# Editing a minibinder against a bacterial YdhG-like domain

The binder covered a surface of strands and loops on a bacterial YdhG-like domain-containing protein. Tyrosines, tryptophans and a methionine lay there alongside serines, threonines and histidines, with charged residues on nearby loops and helices.

Target sequence: MAETSRIDAYLNRLPEDQRTALNRVRKQVRSLLPNAEETISYGMPAFKVGDRAVVWFAGWKAHCSIYPLTDRFLRSHSEALKGFQRTKGSLHFTPAVPIPDDLLAALVRERLGDLEREGPGE

Starting binder, 94 residues: SWAREARRLLERARRLIRRYRRYGGSSLPIVRTLIRIVRVLIREAERRGEISDRANTLEEFLEDIYGDPRVQFSAEAAEEDVRALERIARRLAR

Folding the sequences together gives this model.
Amino acid sequence: MAETSRIDAYLNRLPEDQRTALNRVRKQVRSLLPNAEETISYGMPAFKVGDRAVVWFAGWKAHCSIYPLTDRFLRSHSEALKGFQRTKGSLHFTPAVPIPDDLLAALVRERLGDLEREGPGE
Amino acid sequence: SWAREARRLLERARRLIRRYRRYGGSSLPIVRTLIRIVRVLIREAERRGEISDRANTLEEFLEDIYGDPRVQFSAEAAEEDVRALERIARRLAR
């Protein structure tokens, strides 16, 4: 039988609204990265391809976050990012203001492109 | 130099973590030192005309993780952070 993922264990400890919002993020990332390993890295959910983490996401006391928000993504998607509180390195969202599916897909795809440009070994 | 400052702060972080393991007390000095190190590294990348997405992301990890009162401080995790910062510093020193 499939074992409960470490991400499931993480999400079950969160308040219900954050758990629901982050489960939606997790399901969409899984569909975009069907061969990625779901794991915990830096104490938060991550999807890894090989030894490389593609994205991290988490629920915090006042917000949820997805990482990384790169300088390239920020500049190329600035209009779509209006309405979200963002910081250098991460995108903040809440259960009430979730990340649109197309924006999340763009973030994951651009991150994969970044990793391809860097090549293995970081 | 930035490298000397980063090295001193890394050693300070290690000493603070050892003191915490032995005597307990506040983790705040450790957290502040880790954040200061990552900011030294970000400044050096910027001085070179670069944007270090790795360092920016790590700064956000540290601020989110250690800014949430529900997160228990872990000396083991802090030691992993020290090693990650040291690797970034070595790459910048090349």
């Amino acid at each position: 039988m499939a074992e409960t993922s470490r991400i499931d264990a993480y999400l079950n400890r969160l308040p219900e609204d954050q758990r629901t919002a982050l489960n939606r993020v997790r399901k969409q990332v899984r569909s975009l990265l069907p061969n990625a390993e779901e794991t915990i890295s830096y104490g938060m959910p991550a999807f890894k391809v090989g030894d490389r983490a593609v994205v991290w996401f988490a629920g915090w006391k006042a917000h949820c976050s997805i990482y990384p928000l790169t300088d390239r993504f920020l500049r190329s998607h600035s209009e779509a990012l209006k309405g979200f509180q963002r910081t250098k390195g991460s995108l903040h969202f809440t259960p009430a203001v979730p990340i649109p599916d197309d924006l999340l897909a763009a973030l994951v795809r651009e991150r994969l492109g970044d990793l391809e440009r860097e090549g293995p070994g970081e | 130099s930035w490298a000397r400052e980063a090295r001193r702060l890394l050693e300070r972080a290690r000493r603070l973590i050892r003191r915490y393991r032995r005597y307990g007390g506040s983790s705040l000095p450790i957290v502040r030192t880790l954040i200061r190190i990552v900011r030294v590294l970000i400044r050096e990348a910027e001085r070179r005309g670069e944007i270090s997405d790795r360092a920016n992301t790590l700064e956000e990890f540290l601020e989110d993780i250690y800014g949430d009162p529900r997160v228990q401080f872990s000396a083991e995790a802090a030691e992993e952070d020290v090693r990650a910062l040291e690797r970034i510093a070595r790459r910048l020193a090349r």

All structures and binding effects were computed rather than measured. Each edit was made on the working design, meaning the best one up to that point.

## The third helix and its following loop

Once F61M was introduced, the binder was predicted to hold the target far more loosely. In the starting design, Phe61 on the binder's third helix rested against target Tyr42, Met44, Trp56 and Tyr67. With methionine, the binder could not be placed reliably. A rigid ring may have steadied this particular interface in a way a flexible chain could not, though there were no dependable new contacts to confirm it.

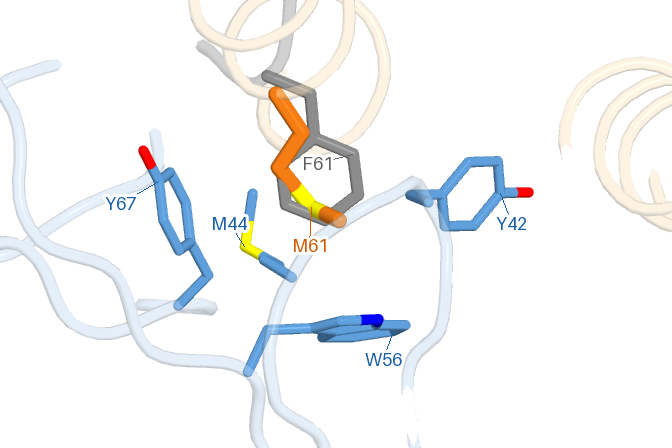
F61M, with the old side chain in gray, the new one in orange, and target Tyr42, Met44, Trp56 and Tyr67 in blue. Each close-up shows one of several predicted models, with close polar atoms joined by dashes; the text counts only contacts that most of the models share.

When F61E was made instead, predicted recognition of the target deteriorated sharply. The phenylalanine's contacts again gave way to an uncertain placement. Burying a carboxylate among aromatic rings and a methionine means stripping away its water, which was a plausible cost here.

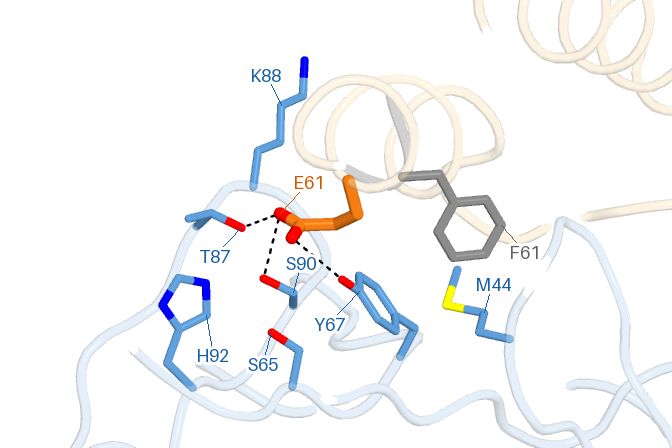
F61E, shown with target Met44, Ser65, Tyr67, Thr87, Lys88, Ser90 and His92.

Next came N56E, and the predicted call was greatly reduced binding. Binder Asn56, on the same helix, had leaned against target Lys88, while the glutamate design had no trustworthy bound structure. An acid beside a lysine might look attractive, so the original contact did not explain the result.

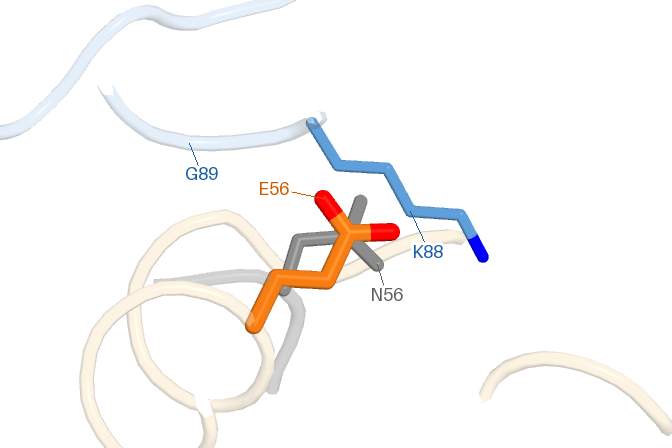
N56E beside target Lys88 and Gly89.

P69I was a large loss for modelled binding. Binder Pro69 sat in the loop after the third helix and touched target Lys61, and no clear binding mode emerged with isoleucine. Proline restricts the backbone, so it may have helped position its neighbors Asp68, Arg70 and Val71 around target Trp60 and Lys61.

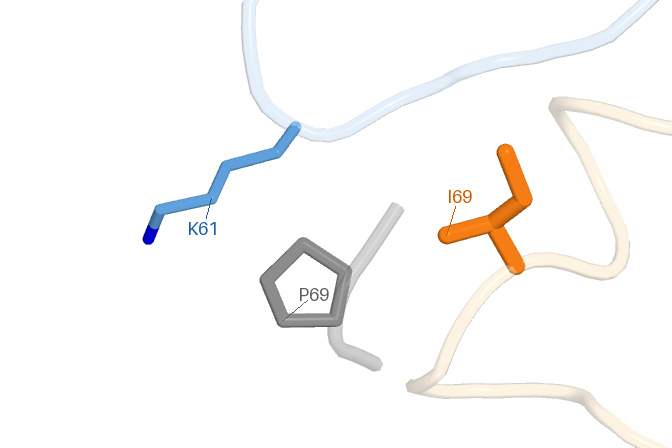
P69I overlaid on the earlier design's pose, near target Lys61.

Against the target, E60V made for a far worse predicted binder. Binder Glu60, on the third helix, had contacted target Tyr67 and Gly89 and hydrogen-bonded to Thr87 and Ser90. Valine's side chain could make no such bonds, and the complex became uncertain. The starting design, which may have depended on those bonds, remained the working design.

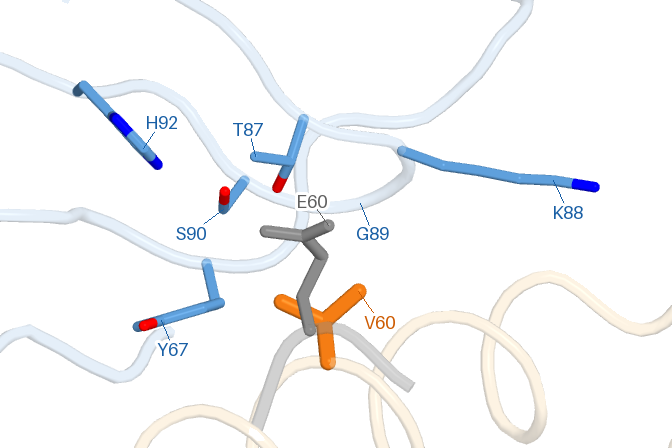
E60V among target Tyr67, Thr87, Lys88, Gly89, Ser90 and His92.

Once E60S was introduced, the binder was predicted to grip the target far more tightly. Serine kept the contacts with target Tyr67 and Gly89 and the hydrogen bond to Thr87, while trading the bond to Ser90 for one to the Gly89 backbone. Binder Ala77 and Glu80, on the fourth helix, also reached target Tyr42, the first by packing and the second by bonding to its backbone. The shorter side chain probably let the binder settle more fully onto the surface. This became the working design.

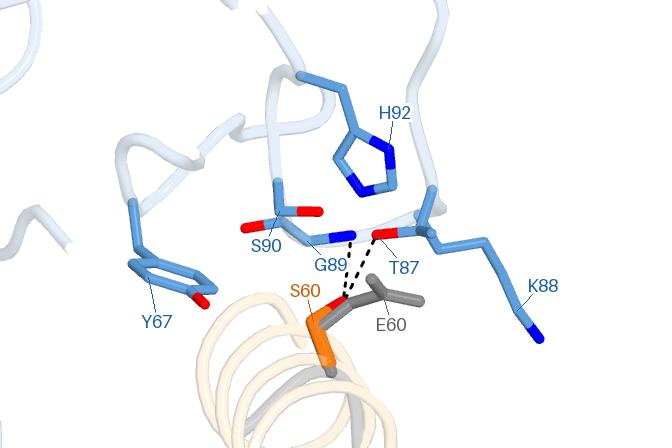
E60S among target Tyr67, Thr87, Lys88, Gly89, Ser90 and His92.

When N56E was made with Ser60 present, predicted recognition deteriorated severely. This time the glutamate could be seen against target Lys88, just as the asparagine had been, but it formed no salt bridge. The contacts left the penalty unexplained, and binder Asn56 stayed.

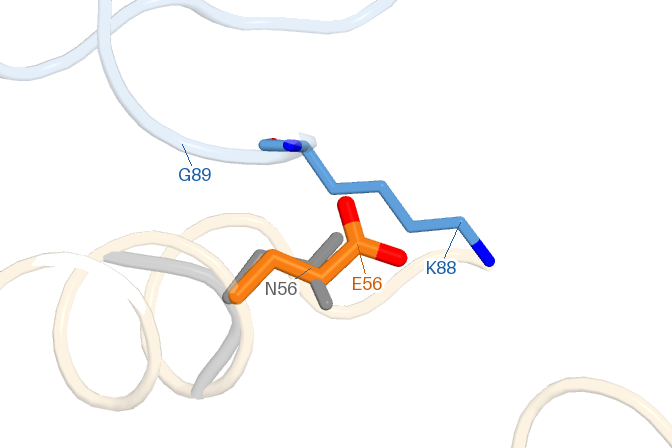
N56E with target Lys88 and Gly89.

## The target's aromatic patch and the polar residues beside it

F61M was then tried alongside Ser60, and the predicted call was enhanced binding. Methionine met the same target residues as phenylalanine: Tyr42, Met44, Trp56 and Tyr67. The gain came even though binder Pro69 and Arg70 lost touch with target Lys61, and Arg70 lost its hydrogen bond to the backbone of target Trp60.

Perhaps a flexible hydrophobic chain fitted the patch better once serine had changed how the helix sat. Only position 60 separated this design from the earlier F61M design, so the neighboring residue had reversed the edit's effect. Met61 joined Ser60 in the working design.

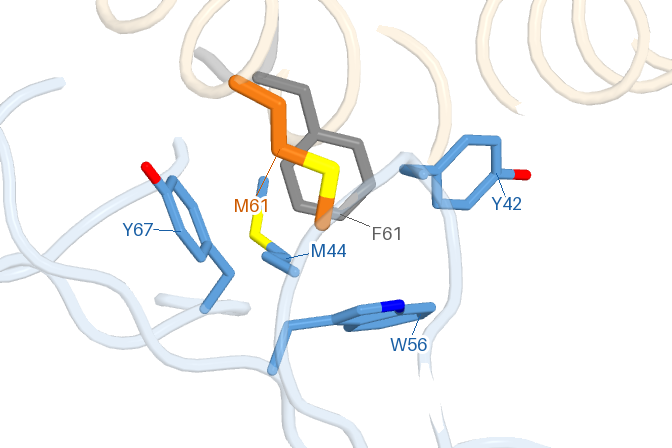
F61M against target Tyr42, Met44, Trp56 and Tyr67.

M61Q was a loss for predicted binding. Glutamine still reached target Met44 and Tyr67 but no longer Tyr42 or Trp56. Binder Leu58 also came away from target Tyr42, although binder Arg70 regained target Lys61. Since glutamine and methionine are similar in length, the polar amide was the likely mismatch with this greasy patch. Met61 was retained.

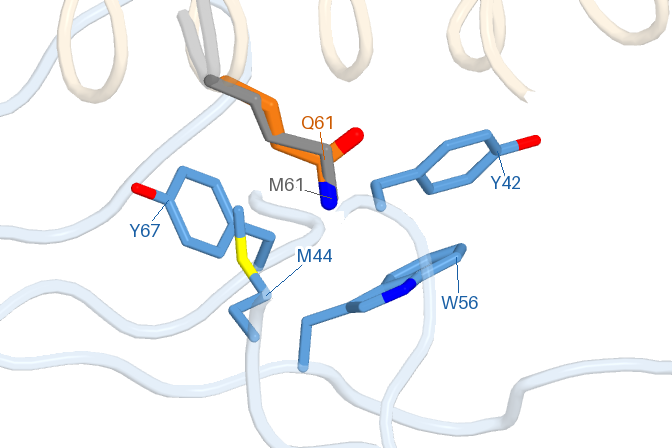
M61Q with target Tyr42, Met44, Trp56 and Tyr67.

Against the target, D64L made for a much poorer binder in the predictions. Binder Asp64, a helical turn beyond Met61, had rested on target Trp60 and hydrogen-bonded to it and to His63, Ser65 and Tyr67. The leucine design found no dependable position on the target. Its side chain could not satisfy those polar partners, which probably outweighed any benefit from lying near aromatic rings.

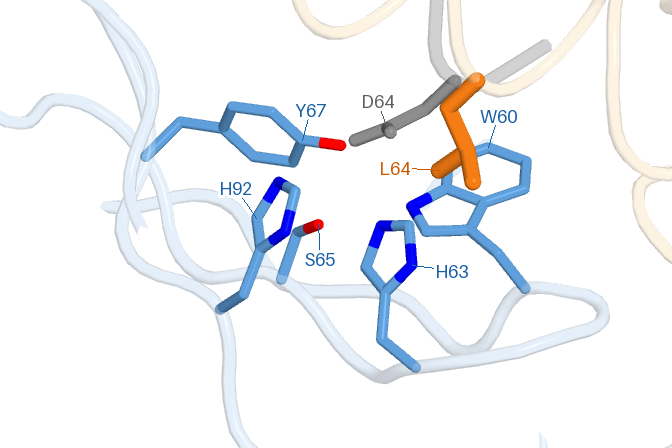
D64L overlaid on the earlier design's pose, with target Trp60, His63, Ser65, Tyr67 and His92.

## The loop before the third helix, and the fourth helix

Once I51V was introduced, the binder was expected to bind about as before. Binder Ile51, in the loop leading into the third helix, lay against target Asp71, and valine did likewise. Isoleucine's extra carbon apparently added little beside a charged residue. The edit was not carried forward.

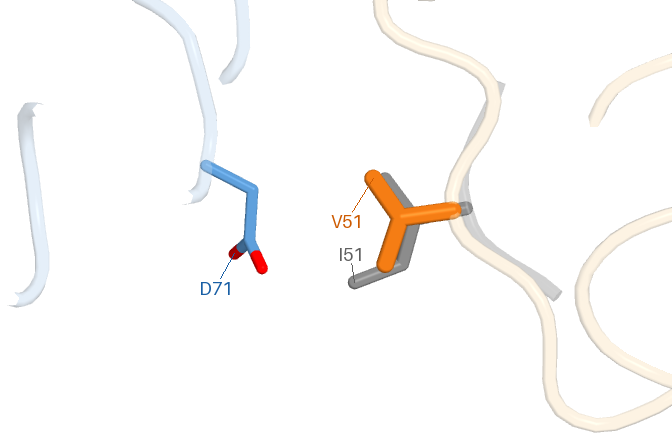
I51V next to target Asp71.

When D81F was made, predicted recognition of the target improved. Binder Asp81, on the fourth helix, already touched target Tyr42. Phenylalanine kept that partner, and elsewhere binder Arg70 recovered its contact with target Lys61. An aromatic ring probably offered the tyrosine a broader, more compatible surface than a small acid had. The working design now carried Ser60, Met61 and Phe81.

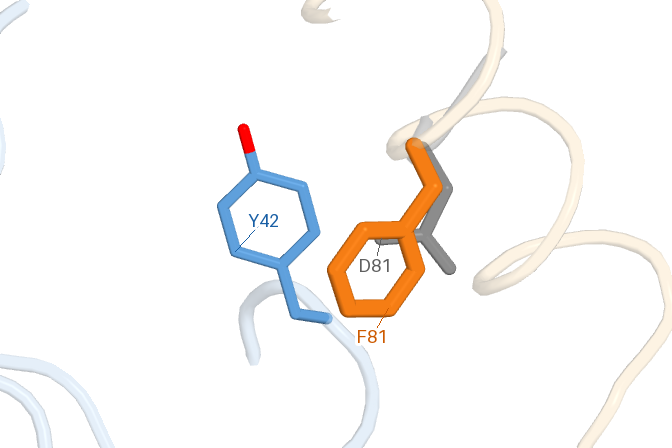
D81F next to target Tyr42.

## Along the third and second helices

S60V came next, and the predicted call was essentially no change in binding. Valine gave up serine's hydrogen bonds to target Thr87 and the Gly89 backbone, but stayed against Tyr67 and Gly89 and also touched Ser90. Those bonds were evidently dispensable here, although valine had fared very badly in the starting design. Binder Met61 and Phe81 may together have made the interface more forgiving. Ser60 stayed.

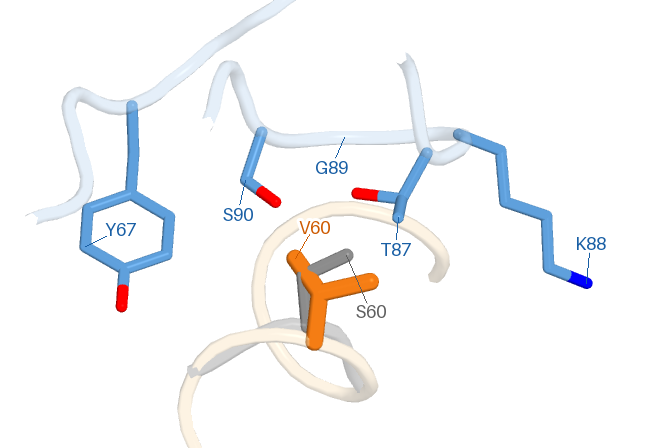
S60V among target Tyr67, Thr87, Lys88, Gly89 and Ser90.

E59L was roughly neutral for computed binding. Binder Glu59, on the third helix, only grazed target Lys88, and leucine made no lasting contact with the target. The position seemed too peripheral for its charge to matter much, and the working design kept glutamate.

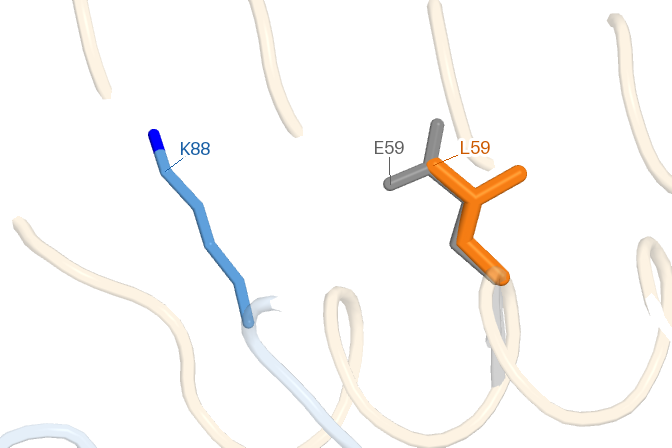
E59L near target Lys88.

Against the target, D64H made for a predicted binder of about the same strength. Histidine still lay on target Trp60 and hydrogen-bonded to Tyr67, but exchanged aspartate's bonds to Trp60, His63 and Ser65 for one to His92. It also pressed against Tyr67 and His92.

Nearby, binder Thr57 picked up target Tyr67, while binder Ser60 left that ring and swapped its bond to the target's Gly89 backbone for one to Ser90. Set beside the leucine result, this suggested that position 64 needed hydrogen bonds but could use different partners. With no clear gain, Asp64 was kept.

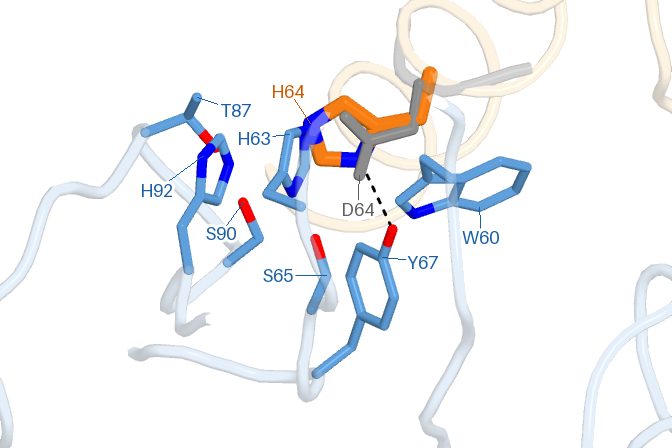
D64H with target Trp60, His63, Ser65, Tyr67, Thr87, Ser90 and His92.

Once I37L was introduced, modelled binding stayed much as it had been. The position lay on the binder's second helix, where neither isoleucine nor leucine consistently met the target. Exchanging similar hydrophobic residues there presumably left the interface undisturbed, and the edit was set aside.

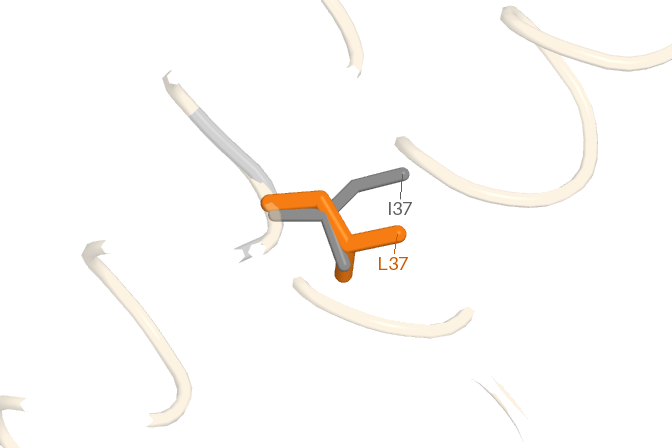
I37L, with no target residue near enough to be drawn.

## The interface as a whole

The best design combined E60S, F61M and D81F. It was predicted to bind far better than the start, and its interface was modelled with confidence.

Final sequence: SWAREARRLLERARRLIRRYRRYGGSSLPIVRTLIRIVRVLIREAERRGEISDRANTLESMLEDIYGDPRVQFSAEAAEEFVRALERIARRLAR

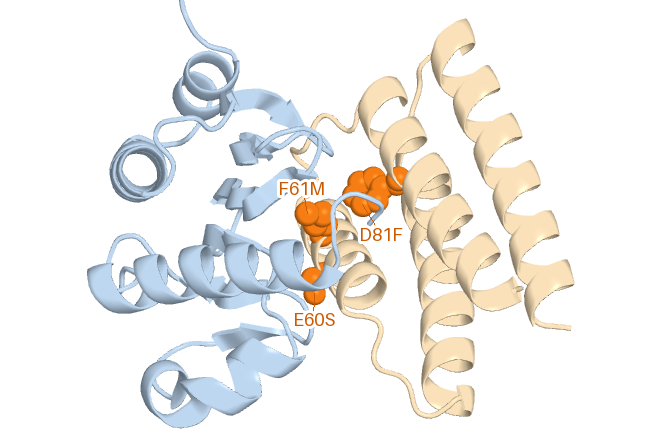
The whole final complex, with the target in pale blue, the binder in pale orange, and side chains that differ from the start as orange spheres.

The predictions favored an interface carried by the binder's third helix and supported by its fourth. Position 61 needed a hydrophobic side chain for target Tyr42, Met44, Trp56 and Tyr67, with methionine preferred to phenylalanine only after Ser60 was in place. At binder position 81, an aromatic ring suited target Tyr42 better than an acid.

Binder position 64 called for a hydrogen-bonding residue, aspartate or histidine, near target Trp60 and Tyr67. At binder position 60, small serine was strongly favored over glutamate beside target Thr87 and Gly89, while valine was tolerated only in the design carrying Met61 and Phe81.

On the binder, the predictions argued against glutamate or glutamine at 61, leucine at 64, glutamate in place of Asn56 and isoleucine in place of Pro69. They were largely indifferent to the edits tried at 37, 51 and 59, so side-chain choice appeared to matter most around the target's aromatic patch and the polar residues bordering it.